User: The target is a TetR/AcrR family transcriptional regulator from Rhizobium.

Target sequence: MFHTTFGVIRRALRRMRRAAIPCAPSDTSEDRSAPGTRRAAVTNPRRGPSTMPAALIPKEEVLARLLEVFREHGYEGASLADLSEATGLGRSSLYHYFPGGKEEMATSVLAYLDGLLKQALYAPLEKKASPNKKLDAMLAVLDEVYDGGTKACLLERLCASAGRPVIGGPLRRSFDLWLTAFETLGVDAGIPRAVARSRAEDALGRIEGALVVVAGTGNKRVFARALKDVRATLLANKETVAS

Starting minibinder, 75 residues: DDDDDDDDDDDDDDDDDDEAVLLWAYAFILYRRLKRLAREQGGAASRRLRALAELVLFLMYVFDDYYDERRRRRR

Modelled complex:
């Protein structure tokens, strides 16, 4: 992957240099933010290092730490003590961020996850590439997100740990984001929507099942095979679609 | 004559588009790994890795503009 990544970046930079030389600098980007301005908007959610409670951290970092607790312990198994320790925030500070307590923490973590899913699955869908290459991009990002299969899926952990009665609506919405992304890719590839939906459900089940098996056995090859299987089957049988 | 029409004919647009989505994926992966490495380092090394991660984000944005502009010019 590293060599492939480097080669792709190098080619793109070379192509851009050639195009930029013949063209005058484009003023078409109305919001020509400096890279620092964009980075500050993306990477610097108001840190408060100057605030005296140096324990205050950006809410996005708090959400990331809460996510890891819920991923590790599930909804029922995540105690307020666990959530406090992971974030470095006392109970009163946690309730300041999340007045609705553990339920609000979990739904906020799901909303945070939804943003990550949109980048991993929906950003490639918006590109103009061939459907197979969009799938390659989506699967490569999912492989990174799940650390080759060694990182459990939050959605599965919340389902398995009695999260559904408390946060079932948000949980269902997050699953729908997954399913709709793969379904949309199938439809873009010319597969009838009902078939694309069934294949999306099969793909998600294949991926989730593999993550569970890796968690139980330590065998990362199970997840690698699941991704290859999805790659081979999600968009297969183009001939049936054209007919 | 090295403007991409001597060898690869009418498929250059599809190759560019396919390249762009893979570039996005690999750049996103690199960004995440650089941020992770920066967390593991201290001092100047951490600062340099964070700056490099931000450069990768910037290039992702520039590449989106570049491919959009190439497509517009072919109309």
């Amino acid at each position: 992957m590293f060599h492939t990544t480097f080669g792709v970046i190098r080619r793109a930079l070379r192509r851009m240099r050639r195009a930029a030389i013949p063209c005058a600098p484009s003023d078409t980007s109305e919001d020509r933010s400096a890279p620092g301005t964009r980075r500050a908007a993306v990477t610097n959610p108001r840190r408060g290092p100057s605030t005296m409670p140096a324990a205050l951290i950006p809410k996005e970092e708090v959400l990331a730490r809460l996510l890891e607790v819920f991923r590790e312990h599930g909804y029922e198994g995540a105690s307020l003590a666990d959530l406090s320790e992971a974030t470095g925030l006392g109970r009163s500070s946690l309730y300041h961020y999340f007045p609705g307590g553990k339920e609000e923490m979990a739904t906020s973590v799901l909303a945070y996850l939804d943003g990550l899913l949109k980048q991993a699955l929906y950003a490639p869908l918006e590109k103009k590439a061939s459907p197979n290459k969009k799938l390659d991009a989506m699967l490569a990002v999912l492989d990174e997100v799940y650390d080759g299969g060694t990182k459990a899926c939050l959605l599965e952990r919340l389902c398995a740990s009695a999260g559904r009665p408390v946060i079932g609506g948000p949980l269902r919405r997050s699953f729908d984001l997954w399913l709709t992304a793969f379904e949309t890719l199938g439809v873009d590839a010319g597969i009838p929507r009902a078939v694309a939906r069934s294949r999306a459900e099969d793909a998600l089940g294949r991926i989730e099942g593999a993550l569970v098996v890796v968690a139980g056995t330590g065998n990362k090859r199970v997840f690698a095979r699941a991704l290859k299987d999805v790659r081979a089957t999600l968009l297969a049988n183009k001939e049936t679609v054209a007919s | 004559d090295d403007d991409d029409d001597d060898d690869d004919d009418d498929d250059d647009d599809d190759d560019d588009d396919d390249e762009a989505v893979l570039l996005w994926a690999y750049a996103f992966i690199l960004y995440r790994r650089l941020k992770r490495l920066a967390r593991e380092q201290g001092g100047a090394a951490s600062r340099r890795l964070r700056a490099l991660a931000e450069l990768v984000l910037f290039l992702m944005y520039v590449f989106d503009d570049y491919y959009d502009e190439r497509r517009r010019r072919r109309r």

Where is the site?

Advisor: The binder's first helix lies along the target from Gln119 to Glu144, a largely nonpolar surface bordered by charges. Both binder helices also meet the target's N-terminal segment. All structures and outcomes here are computed predictions, not measurements.

User: Are arginine in place of Leu22 and leucine in place of Arg73 likely to reinforce the interaction?

Advisor: No, it is predicted to stay about as is. Position 22 lets go of target Lys133, while 73 has no steady contact either way. Salt bridges to target Arg11 and Arg15 also disappear, at little apparent cost. The starting design remains the template, the best so far on which each round builds.

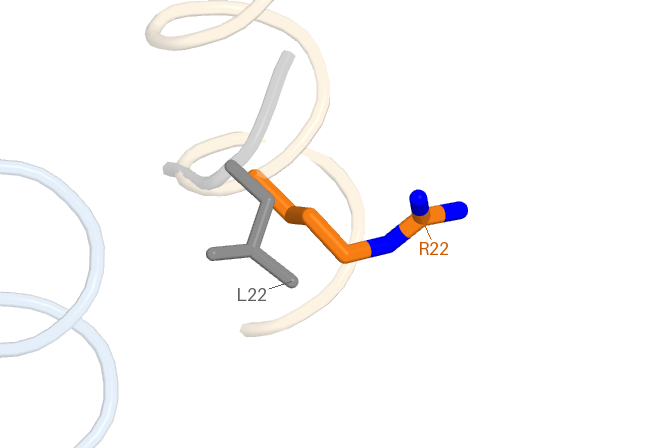
Arginine in place of Leu22, old side chain gray and new orange, with no target residue (otherwise blue) near enough to draw. Only one of the repeated predictions is pictured each time, with dashes for its possible hydrogen bonds; a bond that most other predictions lack is treated as absent in the text.

User: With valine in place of Leu22 and methionine in place of Leu30, would the binder lose grip?

Advisor: No, its modelled grip stays about the same, so neither is kept. The shorter valine only grazes target Lys133, and position 30 stays off the interface. Leucine's contact again looks dispensable.

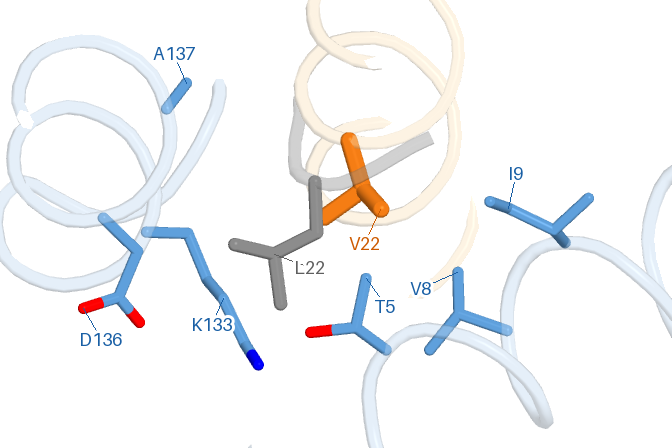
Valine in place of Leu22, near target Val8, Ile9 and Lys133.

User: Do asparagine in place of Asp17, isoleucine in place of Asp18, histidine in place of Tyr61 and glutamate in place of Arg71 reduce affinity?

Advisor: Yes, predicted affinity falls sharply. Isoleucine's side chain cannot make Asp18's hydrogen bonds to the side chain and backbone of target Ser130, and salt bridges to target Arg11 and Arg15 vanish. The Ser130 loss may outweigh the gains: Asn17 and Glu71 form polar links to target Lys128, and His61 meets target Phe6 and Ile9.

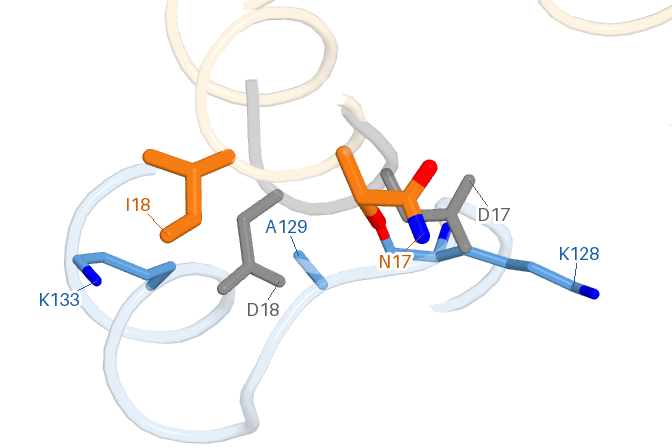
Isoleucine in place of Asp18 and asparagine in place of Asp17, with target Lys128, Ala129 and Lys133.

User: Verdict on threonine in place of Leu30 and tyrosine in place of Arg32?

Advisor: Beneficial in the prediction, and this becomes the template. Arg32 only brushes target Glu144 and Val145, whereas tyrosine rests against that valine, plausibly because a ring suits a nonpolar patch. The shifted pose also brings binder Arg39 against target Arg65. Position 30 still lacks a steady contact, though either swap could contribute.

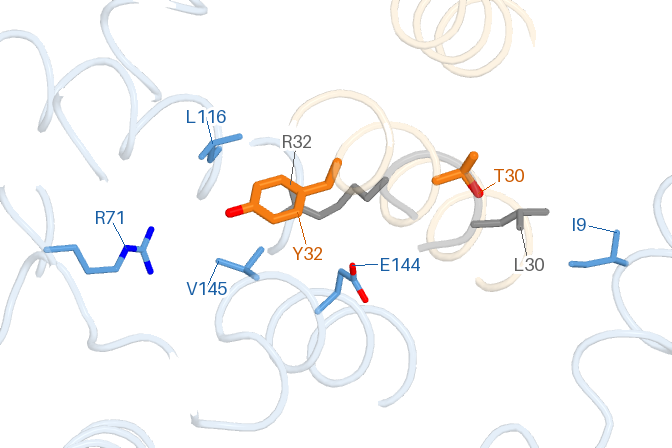
Tyrosine in place of Arg32 and threonine in place of Leu30, with target Ile9, Glu144 and Val145.

User: Real talk, are glutamate in place of Asp18, asparagine in place of Tyr31, isoleucine in place of Ala38 and glutamine in place of Tyr66 bad news?

Advisor: Yes, predicted binding suffers badly. Glu18 keeps the charge but loses the hydrogen bonds to target Ser130, suggesting that length matters at this loop. Tyr31's hydrogen bond to target Glu60 also goes, so blame may be shared. Positions 38 and 66 have little or no contact to lose.

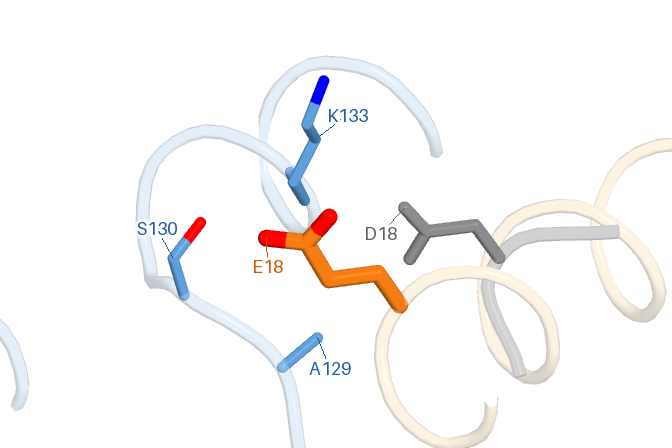
Glutamate in place of Asp18, with target Ala129, Ser130 and Lys133.

User: Briefly: phenylalanine in place of Asp18, aspartate in place of Glu19, threonine in place of Phe28, leucine in place of Ile29, and binding?

Advisor: They greatly impair predicted binding, leaving no reliable pose to inspect. In the template, Phe28 and Ile29 cover target Val141, Asp18 holds target Ser130, and Glu19 pairs with target Arg11. Disturbing them together probably removes too much support.

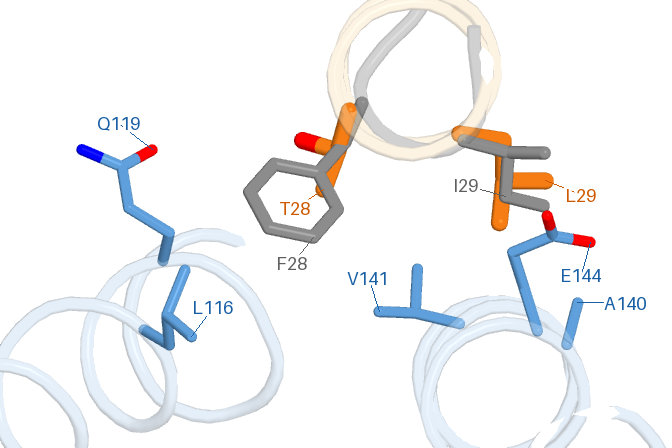
Leucine in place of Ile29 and threonine in place of Phe28, overlaid on the template's pose near target Gln119, Val141 and Glu144.

User: Are alanine in place of Val21 and valine in place of Ala25 likely to reinforce the interaction?

Advisor: No, it is predicted to be severely undermined, and the binder cannot be placed with confidence. Val21 nestles among target Pro124, Lys127, Ala129 and Lys133, while Ala25 faces target Ala137. Shrinking the first may leave a cavity, and enlarging the second may wedge the helices apart.

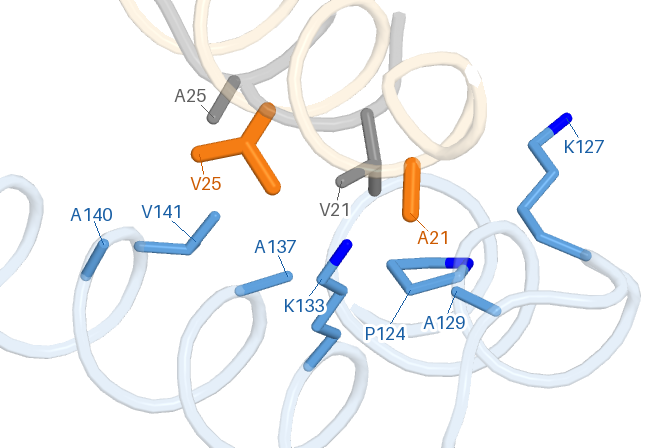
Alanine in place of Val21 and valine in place of Ala25, with target Pro124, Lys133 and Ala137.

User: With methionine in place of Phe28, glutamine in place of Arg39, leucine in place of Tyr61 and asparagine in place of Tyr66, would it lose grip?

Advisor: Yes, its modelled grip loosens greatly. Met28 retains target Val141 but loses target Gln119. Position 39 trades a salt bridge with target Glu61 for a hydrogen bond to target Glu68, and Asp18 loses its bond to target Ser130's side chain. Any of these could matter; Leu61 and Asn66 make no lasting contact.

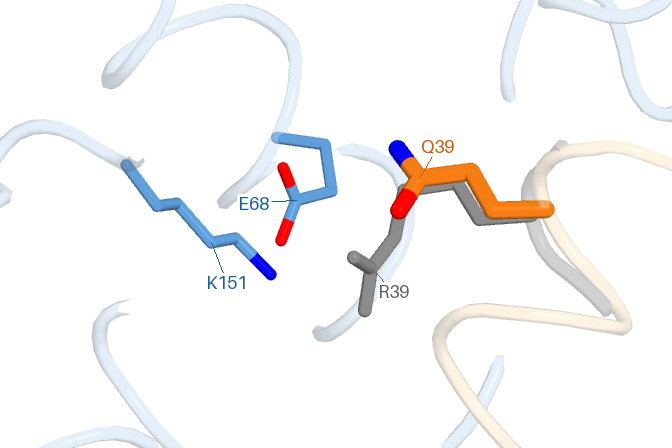
Glutamine in place of Arg39, with target Glu68 and Lys151.

User: Do alanine in place of Glu19 and tyrosine in place of Trp24 reduce affinity?

Advisor: No, predicted affinity seems steady, and the template stands. The smaller ring gives up target Ala120 and Val141 but hydrogen-bonds to target Gln119, perhaps in compensation. Glu19's salt bridge to target Arg11 again looks expendable.

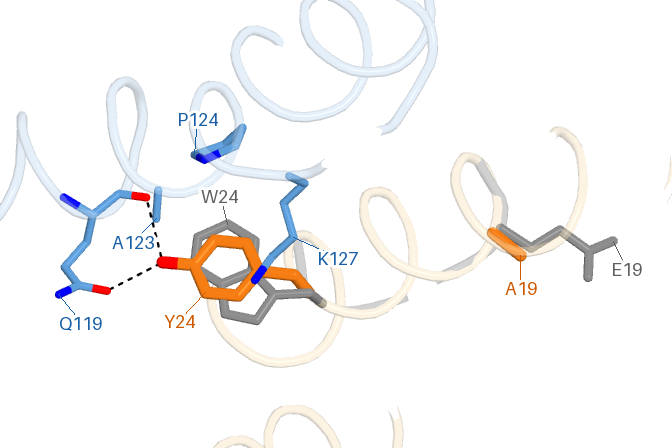
Tyrosine in place of Trp24 and alanine in place of Glu19, with target Gln119, Ala123, Pro124 and Lys127.

User: Verdict on glutamate in place of Asp17 and aspartate in place of Arg36?

Advisor: Detrimental, as modelled. Position 17 still leans on target Lys128. Reversing the charge at 36 exchanges a salt bridge with target Glu144 for one with target Lys151, but puts an acid near target Glu68. Binder Arg33 also stops packing against target Glu144. This mostly acidic patch probably prefers a positive partner.

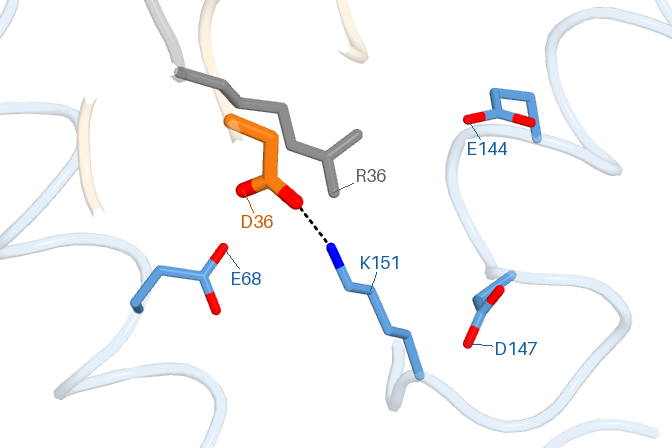
Aspartate in place of Arg36, with target Glu68, Glu144, Asp147 and Lys151.

User: Are glutamate in place of Asp17, histidine in place of Tyr26, lysine in place of Tyr32 and leucine in place of Arg36 bad news?

Advisor: Yes, predicted binding suffers heavily. Lys32 hardly reaches target Val145, and Leu36 cannot form the salt bridge to target Glu144. These seem the likelier causes, since Glu17 stays against target Lys128 and His26 preserves the hydrogen bond to target Thr5.

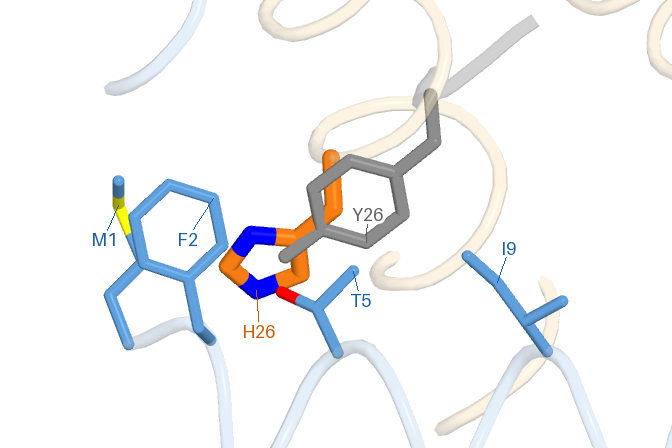
Histidine in place of Tyr26, with target Met1, Phe2 and Thr5.

User: Briefly: proline in place of Asp16, glycine in place of Tyr32, lysine in place of Arg36, methionine in place of Arg39, and binding?

Advisor: They impair predicted binding. Glycine leaves target Val145 uncovered, and positions 16, 36 and 39 lose their salt bridges to target Arg15, Glu144 and Glu61. Even positively charged lysine misses Arg36's contact, although Met39 still lies against target Glu61 and Arg65. Proline and glycine may also destabilize the helix.

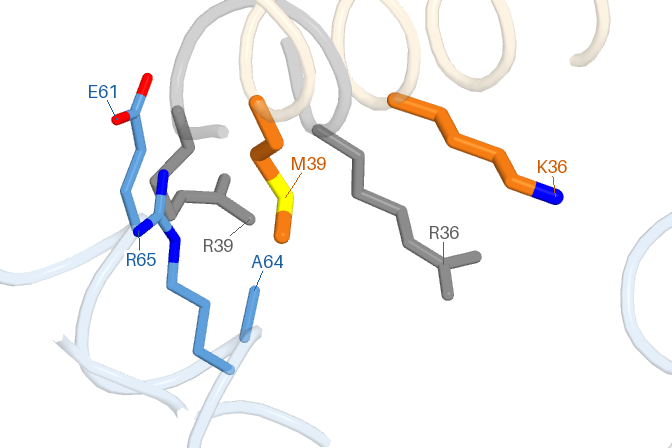
Methionine in place of Arg39 and lysine in place of Arg36, with target Glu61, Ala64 and Arg65.

User: Are glutamine in place of Asp18 and glutamine in place of Asp64 likely to reinforce the interaction?

Advisor: No, it is expected to be undermined. Gln18 keeps the hydrogen bond to target Ser130's backbone but not its side chain. On the second helix, position 64's salt bridge to target Lys127 becomes a hydrogen bond. Removing negative charge beside this lysine-rich loop plausibly costs attraction.

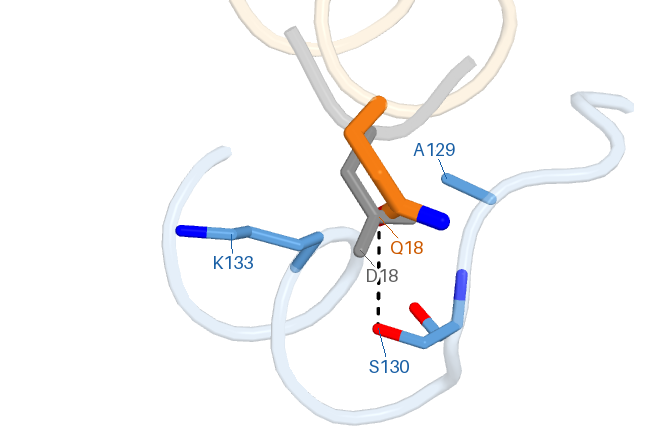
Glutamine in place of Asp18, with target Ala129, Ser130 and Lys133.

User: With valine in place of Asp17 and glutamine in place of Arg50, would it lose grip?

Advisor: Yes, its computed grip loosens. Val17 still touches target Lys128, and Gln50 removes a positive charge near target Arg65, so the contacts do not explain the decline.

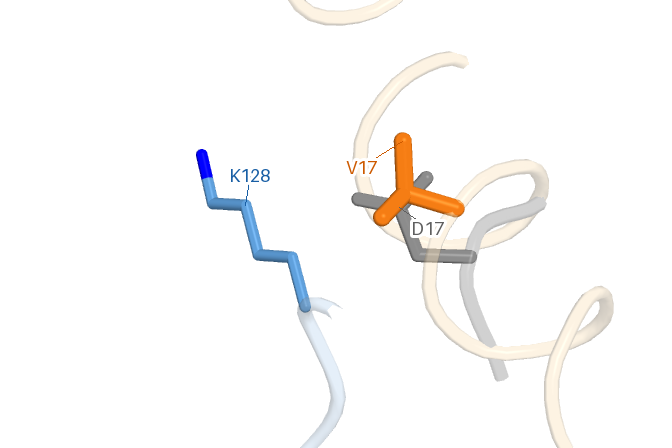
Valine in place of Asp17, with target Lys128.

User: Do histidine in place of Tyr31 and phenylalanine in place of Tyr61 reduce affinity?

Advisor: No, predicted affinity seems steady, and neither is adopted. Tyr31's hydrogen bond to target Glu60 goes, while binder position 61 stays off the interface. That bond may be minor, or offset by new contacts such as binder Arg50's salt bridge to target Glu61.

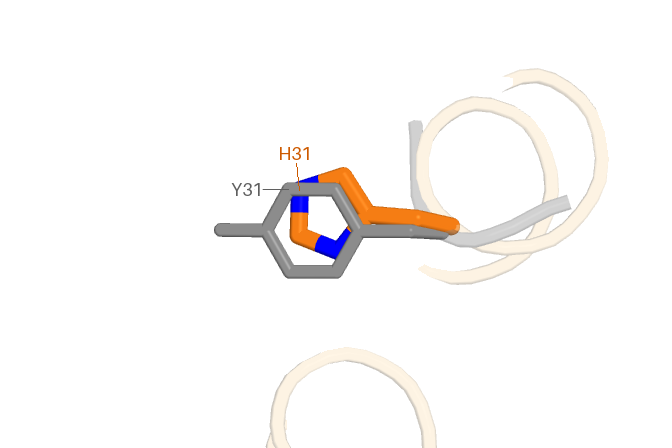
Histidine in place of Tyr31, with no target residue near enough to draw.

User: Verdict on glutamine in place of Asp14 and asparagine in place of Ala20?

Advisor: Beneficial, as predicted, and both enter the template. Neither old residue has a steady contact. Gln14 now skims the target's loop from Lys128 to Ser130, Asn20 grazes target Lys127, and Trp24 reaches target Ala137. Better seating of the helix may explain more than those faint touches.

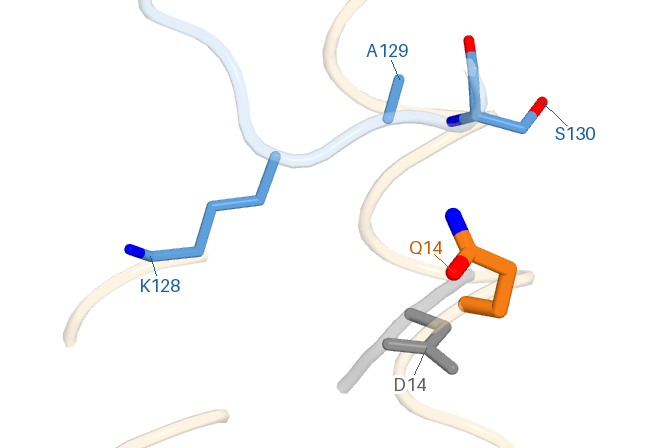
Glutamine in place of Asp14, with target Lys128, Ala129 and Ser130.

User: Real talk, are leucine in place of Ala27, aspartate in place of Tyr61, glutamate in place of Val62 and leucine in place of Phe63 bad news?

Advisor: No, good news: predicted binding rises, making this the template. None of the new side chains holds the target steadily. Phe63's contact with target Leu13 is lost, and Leu22 settles against target Lys133 as the pose shifts. The contacts offer no clear reason for the gain.

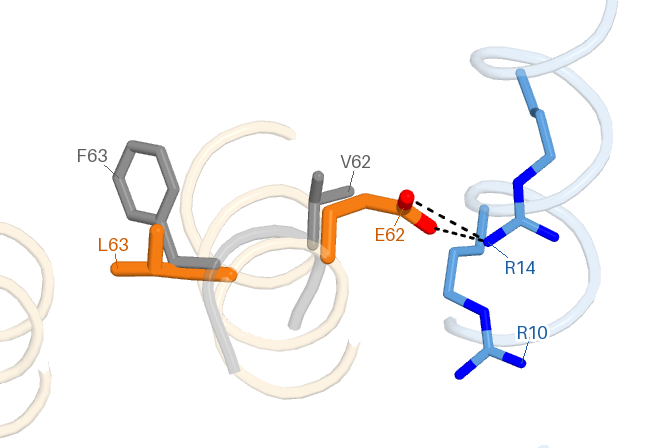
Glutamate in place of Val62 and leucine in place of Phe63, with target Arg10 and Arg14.

User: Which design is best overall?

Advisor: This latest template, with a confidently modelled interface and far better predicted binding than the start. It carries Gln14, Asn20, Leu27, Thr30, Tyr32, Asp61, Glu62 and Leu63.

Final sequence: DDDDDDDDDDDDDQDDDDENVLLWAYLFITYYRLKRLAREQGGAASRRLRALAELVLFLMDELDDYYDERRRRRR

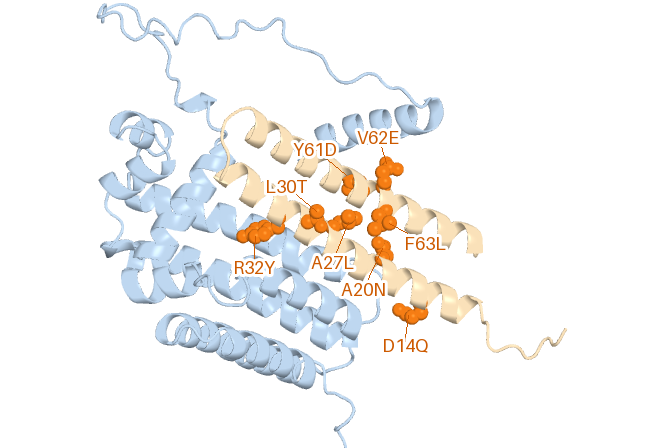
The final complex, target pale blue and binder pale orange, with side chains that differ from the start as orange spheres.

User: What does this target want from a binder?

Advisor: The predictions favor a helix with a closely fitted nonpolar face: Val21 against target Pro124, an aromatic ring at 24, small Ala25 opposite target Ala137, Phe28 and Ile29 over target Val141, and Tyr32 on target Val145.

Around that face, they favor complementary charges. Asp17, Asp18 and Asp64 meet the target's lysine-rich loop, with Asp18 hydrogen-bonded to target Ser130. Arg33 and Arg36 pair with target Glu144, Lys35 with target Glu60, and Arg39 with target Glu61.

Because the swaps come in groups, these individual preferences are inferences. Positions 22 and 61 of the binder look tolerant, and contacts with the target's N-terminal segment look optional. The predictions argue against replacing Asp17, Asp18, Arg36 or Arg39, removing the rings at 28 and 32, or shrinking Val21 while enlarging Ala25.